# Side-chain replacements in a helical minibinder

The target was a bacterial cytokinin riboside 5'-monophosphate phosphoribohydrolase.

Target sequence: MRVTAFTGAAEGRSEVYRDAVEAFGGHLAKAGVEVVYGGGRVGLMGVLADATLAAGGTVIGVIPQSLVDAEVAHTGLTELIVVETMHERKATMARLGDAFVALPGGTGTLDELFEAWTWQQLGLHDKPVALLNPAGFWDPLLAALEHMRAAGFVRPAARLPVAGDADEFLRLVWPTPAGDATGR

Starting binder: SKSRYEEMIEALEEMIRDLEEFMKENPDDEVFQFIARAMLQVTKRILKEFKELLEEEEAAEGEDQ

Backbone model:
Amino acid sequence: MRVTAFTGAAEGRSEVYRDAVEAFGGHLAKAGVEVVYGGGRVGLMGVLADATLAAGGTVIGVIPQSLVDAEVAHTGLTELIVVETMHERKATMARLGDAFVALPGGTGTLDELFEAWTWQQLGLHDKPVALLNPAGFWDPLLAALEHMRAAGFVRPAARLPVAGDADEFLRLVWPTPAGDATGR
Amino acid sequence: SKSRYEEMIEALEEMIRDLEEFMKENPDDEVFQFIARAMLQVTKRILKEFKELLEEEEAAEGEDQ
Repeated sequence: MRVTAFTGAAEGRSEVYRDAVEAFGGHLAKAGVEVVYGGGRVGLMGVLADATLAAGGTVIGVIPQSLVDAEVAHTGLTELIVVETMHERKATMARLGDAFVALPGGTGTLDELFEAWTWQQLGLHDKPVALLNPAGFWDPLLAALEHMRAAGFVRPAARLPVAGDADEFLRLVWPTPAGDATGR
Repeated sequence: SKSRYEEMIEALEEMIRDLEEFMKENPDDEVFQFIARAMLQVTKRILKEFKELLEEEEAAEGEDQ
């Protein structure tokens, strides 16, 4: 299984975000889940990649040539795919992953999340799209989305599942074998 | 009758109208405005991409006639 992760180019002001991202990467690695991400070394991107690699996991980065210097392309990854455009970056990241997760981050993370989620709503893919919500980071987003849903601007079937940790996230997105469905 | 791109364009245009209307109804909610503006930017970008794909599809169909 491969998870495409979106996260910030900064670490934020609290250690809780870094700690949650470290635990997330380490847990995915131990579960044998591969990580696809933006390929940079800055901020929480670097934290995710380093924690996953340190736990023996596989990390695939996708970075456009124009951002190699600005995002400090990570040279220690299992694989770094250099593409020509941001469009190719997003398309490649989406193709390689079986599910999407947004970790804490800024406007760029929100942009990537909304793009993947809008594609799902349009039926361009049926891959899970979820949030990792340490310390309620995404609560203002969730409140805004619920307001839109209640007013009829978000389809009732359009869901953005929320996980508190990696174990809950994997339960949300991991395929369940036929004849052994479980509520865990 | 409609191509898949035309259907997606219509859905995206409806989403844009709904977001813009909702932003007008909530002018003083700064968090909501920020989030809705981010959604609007993404939705408009995807709309432009599908309009370009529709143009390419129509040009290819004309060449095949």

Nothing was measured in the lab: the structures and the effect of each replacement were all computed predictions.

## 1. I35V and R45N

On the binder's second helix, Ile35 lay against target Leu141 and Ala144, while Arg45 formed salt bridges with target Asp111 and Glu115. Once I35V and R45N were introduced, the predicted interaction weakened sharply. No reliable pose emerged, and either lost packing or lost charge could have been responsible.

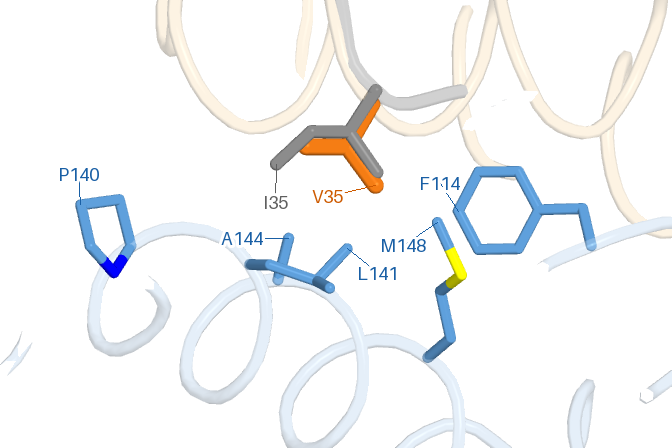
I35V, with the old side chain gray, the new one orange, and target Phe114, Pro140, Leu141, Ala144 and Met148 blue. Each close-up shows one of several predicted models, with close polar atoms joined by dashes; the text follows the consensus of the predictions, so the two can differ.

## 2. A38W

Ala38, also on helix 2, sat against target Leu110 and Phe114. Within the binder, A38W decreased predicted affinity. Tryptophan reached target Thr107, Asp111 and Phe114 but lost Leu110, suggesting that the ring could not settle where the methyl group had fitted.

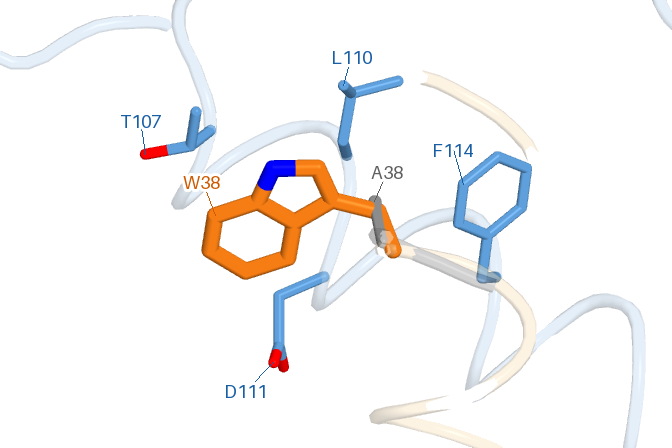
A38W with target Thr107, Leu110, Asp111 and Phe114.

## 3. F34L and M39F

Binder Phe34 touched target Thr107, and Met39 lay among target Phe114, Leu145 and Met148. For F34L with M39F, the computed effect on binding was unfavorable. Leu34 made no lasting contact, and Phe39 kept only Phe114. Both positions lost packing, so either may have contributed.

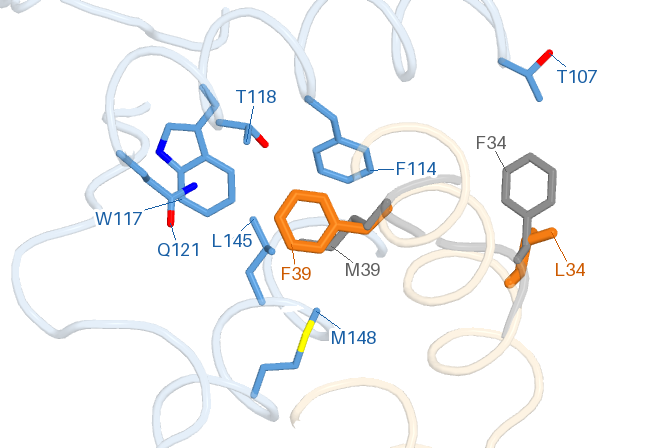
M39F and F34L with target Thr107, Phe114, Trp117, Thr118, Gln121, Leu145 and Met148.

## 4. Q41I and I46T

Further along helix 2, Gln41 grazed target Asp111, and Ile46 rested on target Glu115 and Thr118. Q41I with I46T amounted to a large downgrade in predicted binding. The candidate could not be placed reliably. Putting a hydrocarbon beside a carboxylate may have hurt, as may shrinking a packed isoleucine to polar threonine.

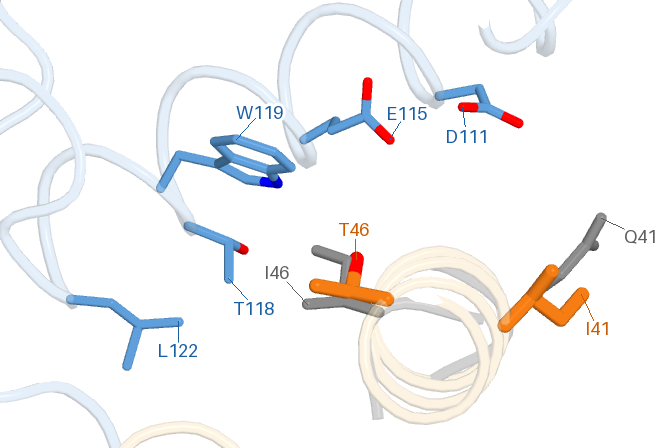
I46T and Q41I with target Asp111, Glu115, Thr118, Trp119 and Leu122.

## 5. R4Y

Arg4, on the binder's first helix, hydrogen-bonded to the backbone of target Gly123. Once R4Y was introduced, the modelled interaction persisted at about the same strength. Tyrosine merely brushed target Leu124, so the hydrogen bond was probably worth little. The replacement was not kept.

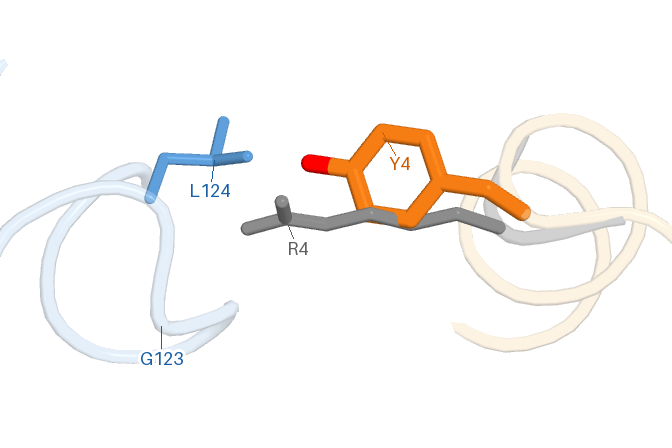
R4Y with target Gly123 and Leu124.

## 6. I35R and M39F

Binder Ile35 contacted target Leu141 and Ala144, and Met39 contacted target Phe114, Leu145 and Met148. Together, I35R and M39F greatly decreased expected affinity. No dependable pose remained. Burying arginine's charge in this nonpolar patch would plausibly be costly, though M39F may have shared the blame.

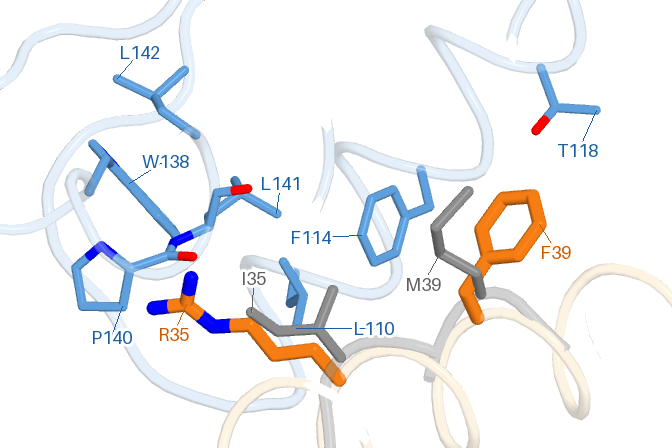
M39F and I35R, superimposed on the parent's pose, with target Leu110, Phe114, Thr118, Trp138, Pro140, Leu141 and Leu142.

## 7. L12K and R45Q

Leu12 on helix 1 leaned on target Leu122, while Arg45 paired with target Asp111 and Glu115. The predicted effect of L12K with R45Q was strongly unfavorable. The binder's placement became uncertain, perhaps because a hydrophobic contact and the salt bridges were disturbed together.

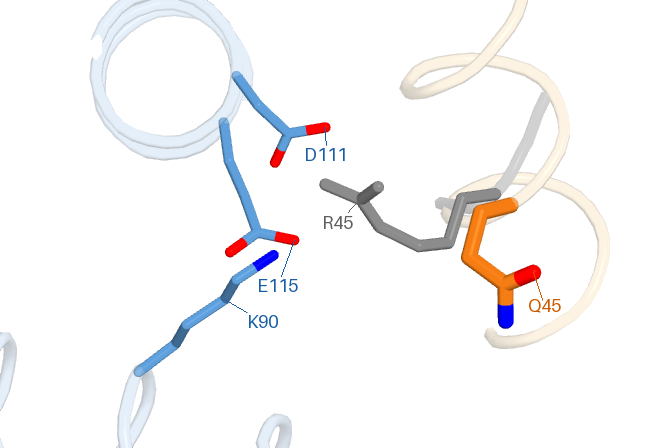
R45Q, superimposed on the parent's pose, with target Lys90, Asp111 and Glu115.

## 8. V31Y and R45H

Binder Val31 just reached target Pro140, and Arg45 bridged the target's acidic pair. V31Y with R45H was a steep downgrade in computed binding, leaving no trustworthy pose. Histidine, short and mostly neutral, was probably a poor substitute for arginine, but the tyrosine's part could not be separated.

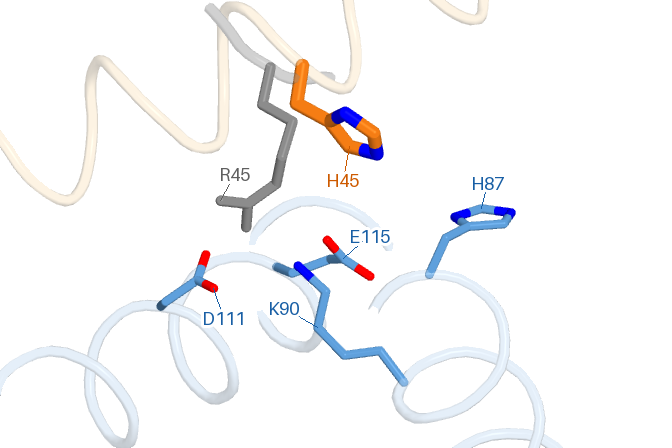
R45H with target His87, Lys90, Asp111 and Glu115.

## 9. A38F and F50W

Binder Ala38 met target Leu110 and Phe114, and Phe50, later in the same helix, met target Leu124. Once A38F and F50W were introduced, the predicted interaction weakened greatly. There was no convincing pose to inspect. Crowding at position 38 would agree with A38W, although both side chains had grown.

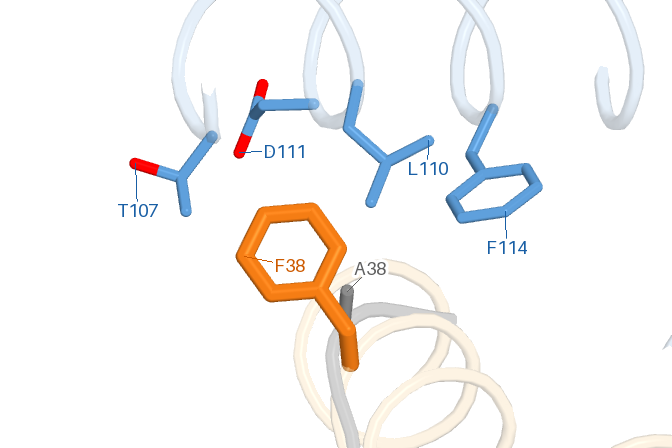
A38F with target Thr107, Leu110, Asp111 and Phe114.

## 10. R45E

Besides pairing with target Asp111 and Glu115, Arg45 sat near the like charge of target Lys90. Within the binder, R45E alone sharply decreased predicted affinity. The pose was unresolved, but repulsion from the two carboxylates likely outweighed any attraction to Lys90. The starting design remained the parent sequence.

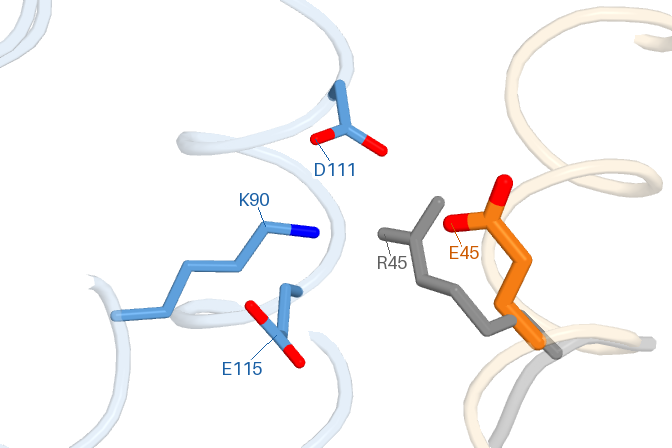
R45E with target Lys90, Asp111 and Glu115.

## 11. A11T

Ala11 on helix 1 made only glancing contact with target Leu122. For A11T, the computed effect on binding was favorable. Threonine packed against Leu122, its branched side chain probably filling space that alanine had left open. This candidate became the parent sequence.

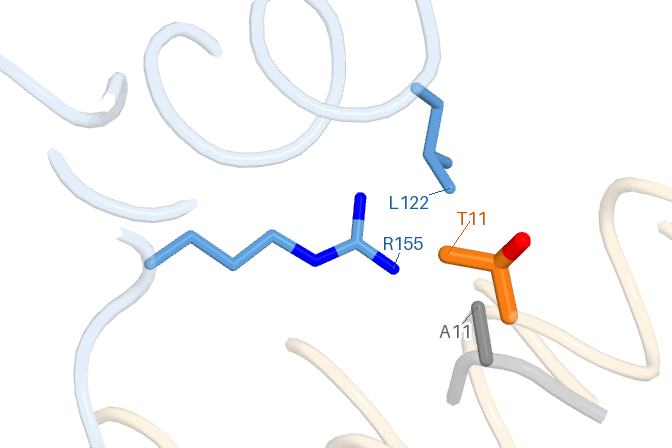
A11T with target Leu122 and Arg155.

## 12. A38L and R45Q

Binder Ala38 still faced target Leu110 and Phe114, and Arg45 held its salt bridges. A38L with R45Q represented a major downgrade in predicted binding. Leucine retained both hydrophobic partners, whereas glutamine had no persistent contact. The lost salt bridges offered a likely cause, though leucine's bulk was not ruled out.

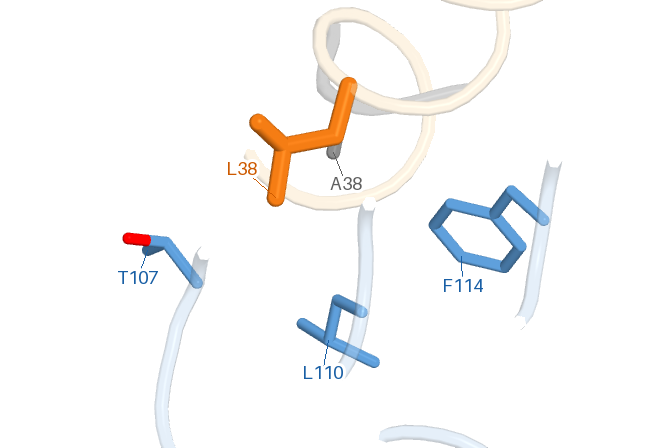
A38L with target Thr107, Leu110 and Phe114.

## 13. F32K and A36G

Early in helix 2, Phe32 covered target Ala144, His147 and Met148, and Ala36 skimmed Met148. Once F32K and A36G were introduced, the modelled interaction weakened severely.

Lys32 packed against His147 and hydrogen-bonded to it, while binder Asn26 lost its own bond to that histidine and Gly36 had no stable contact. Binder Val31 gained target Pro140, and target Leu110 passed from binder Ala38 to Phe34. Reduced hydrophobic cover or a helix loosened by glycine could explain the decline.

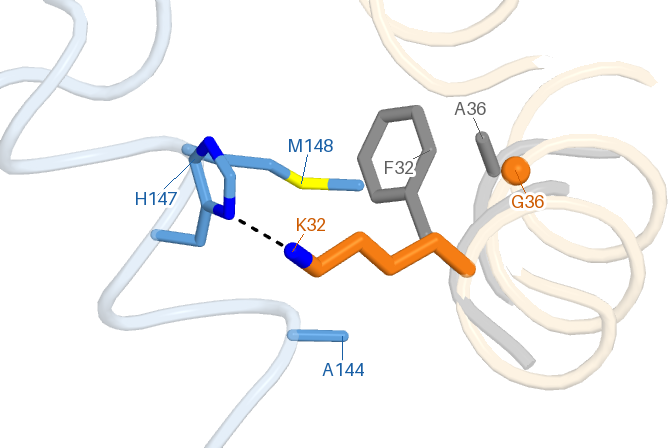
F32K and A36G with target Ala144, His147 and Met148.

## 14. F32M and L53K

Binder Phe32 lay over target Ala144, His147 and Met148, whereas Leu53, far along helix 2, had no regular target partner. Together, F32M and L53K increased predicted affinity, and both entered the parent sequence.

Met32 kept Ala144 and His147, Lys53 made no steady contact, and target Leu110 again switched from binder Ala38 to Phe34. That switch had also occurred in the previous candidate, so the contacts did not explain the gain, and neither replacement could be credited alone.

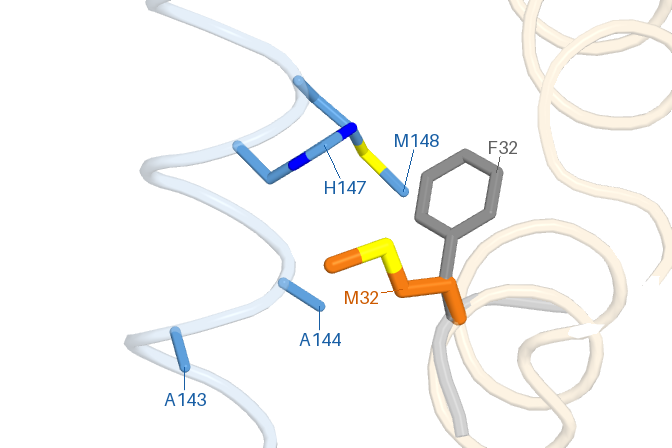
F32M with target Ala143, Ala144, His147 and Met148.

## 15. F50N

Binder Phe50 rested on target Leu124. The computed effect of F50N on binding was roughly neutral. Asparagine gave up the contact, which suggested that this packing contributed little. The parent sequence kept Phe50.

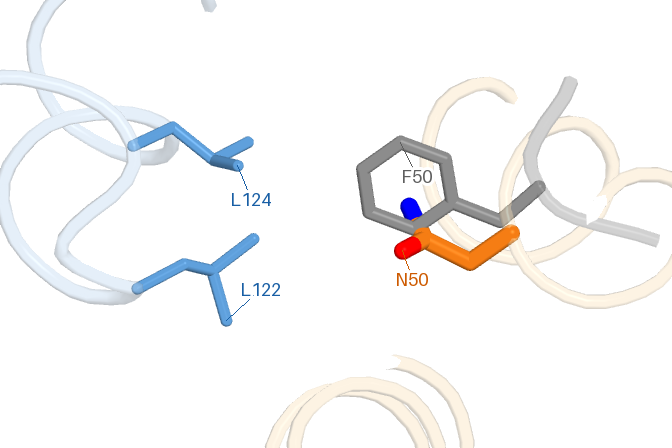
F50N with target Leu122 and Leu124.

## 16. R45Q

Binder Arg45 still joined target Asp111 and Glu115, close to Lys90. On its own, R45Q was a downgrade in expected binding. Glutamine found no lasting partner, implying that polarity without positive charge was insufficient here.

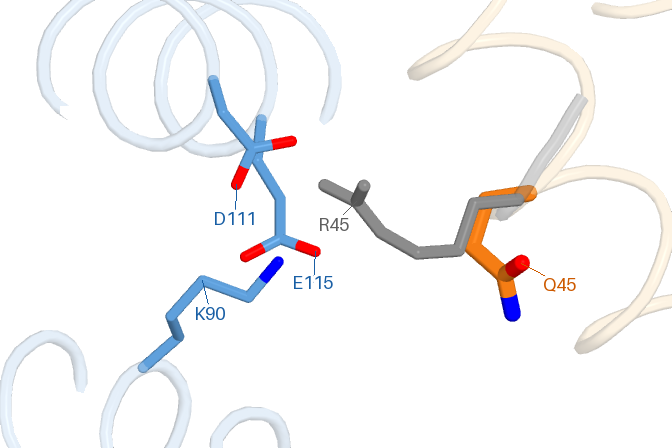
R45Q with target Lys90, Asp111 and Glu115.

## 17. R45D

The same salt-bridging arginine was next replaced by aspartate. Once R45D was introduced, the predicted interaction weakened. The bridges disappeared and Asp45 sat near target Asp111, presumably repelling it. The drop was smaller than with R45E, but the parent sequences differed, so the two acids could not be compared directly.

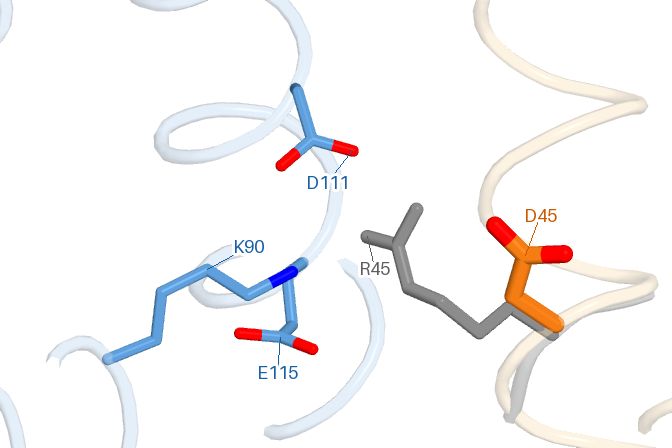
R45D with target Lys90, Asp111 and Glu115.

## 18. E13K and M32D

Glu13 on helix 1 had no consistent target contact, and Met32 touched target Ala144 and His147. Within the binder, E13K with M32D increased predicted affinity, and both were kept.

Asp32 hydrogen-bonded to His147, binder Val31 settled onto target Pro140, and Lys13 gained no stable partner. The unfavorable Lys32 candidate had shown both of those contacts too, so they were an incomplete explanation. Aspartate may suit the start of a helix, but its contribution was not isolated.

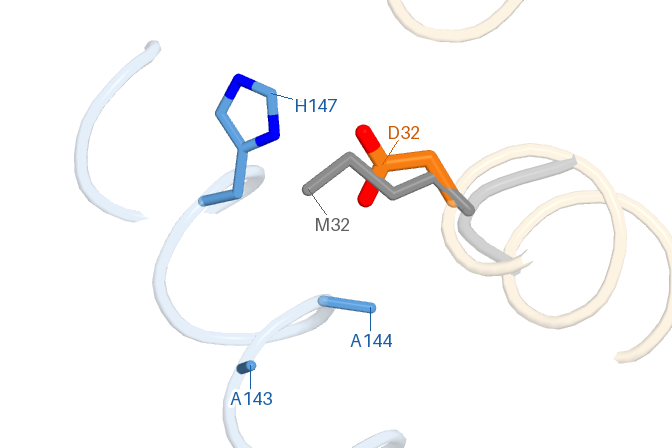
M32D with target Ala143, Ala144 and His147.

## The final design and what the target wants

The best design carried A11T, E13K, F32D (by way of methionine) and L53K. Its predicted binding was far better than that of the start, and its interface was modelled with confidence.

Final sequence: SKSRYEEMIETLKEMIRDLEEFMKENPDDEVDQFIARAMLQVTKRILKEFKEKLEEEEAAEGEDQ

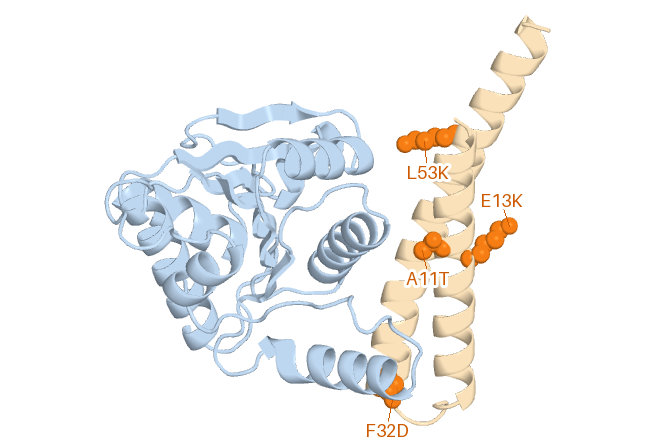
The final complex, with the target pale blue, the binder pale orange and side chains that differ from the start as orange spheres.

The predictions most clearly favor arginine at binder position 45, facing target Asp111 and Glu115. Every candidate that replaced it fared worse. They also favor threonine over alanine at 11, against target Leu122, and a small residue at 38, against target Phe114.

Hydrophobic Phe34, Ile35, Met39 and Ile46 on helix 2, and Leu12 on helix 1, appear worth keeping, although each was changed only alongside another residue. Position 32, beside target His147, need not be aromatic and can accept aspartate. Positions 4 and 50 each tolerated a single replacement. Binder Phe22 and Val42 also packed against the target, and Glu14 formed a salt bridge with target Arg155, but these went untested.

The predictions argue against neutral or acidic residues at 45 and bulky rings at 38. More tentatively, they discourage charge at 12 or 35 and glycine at 36.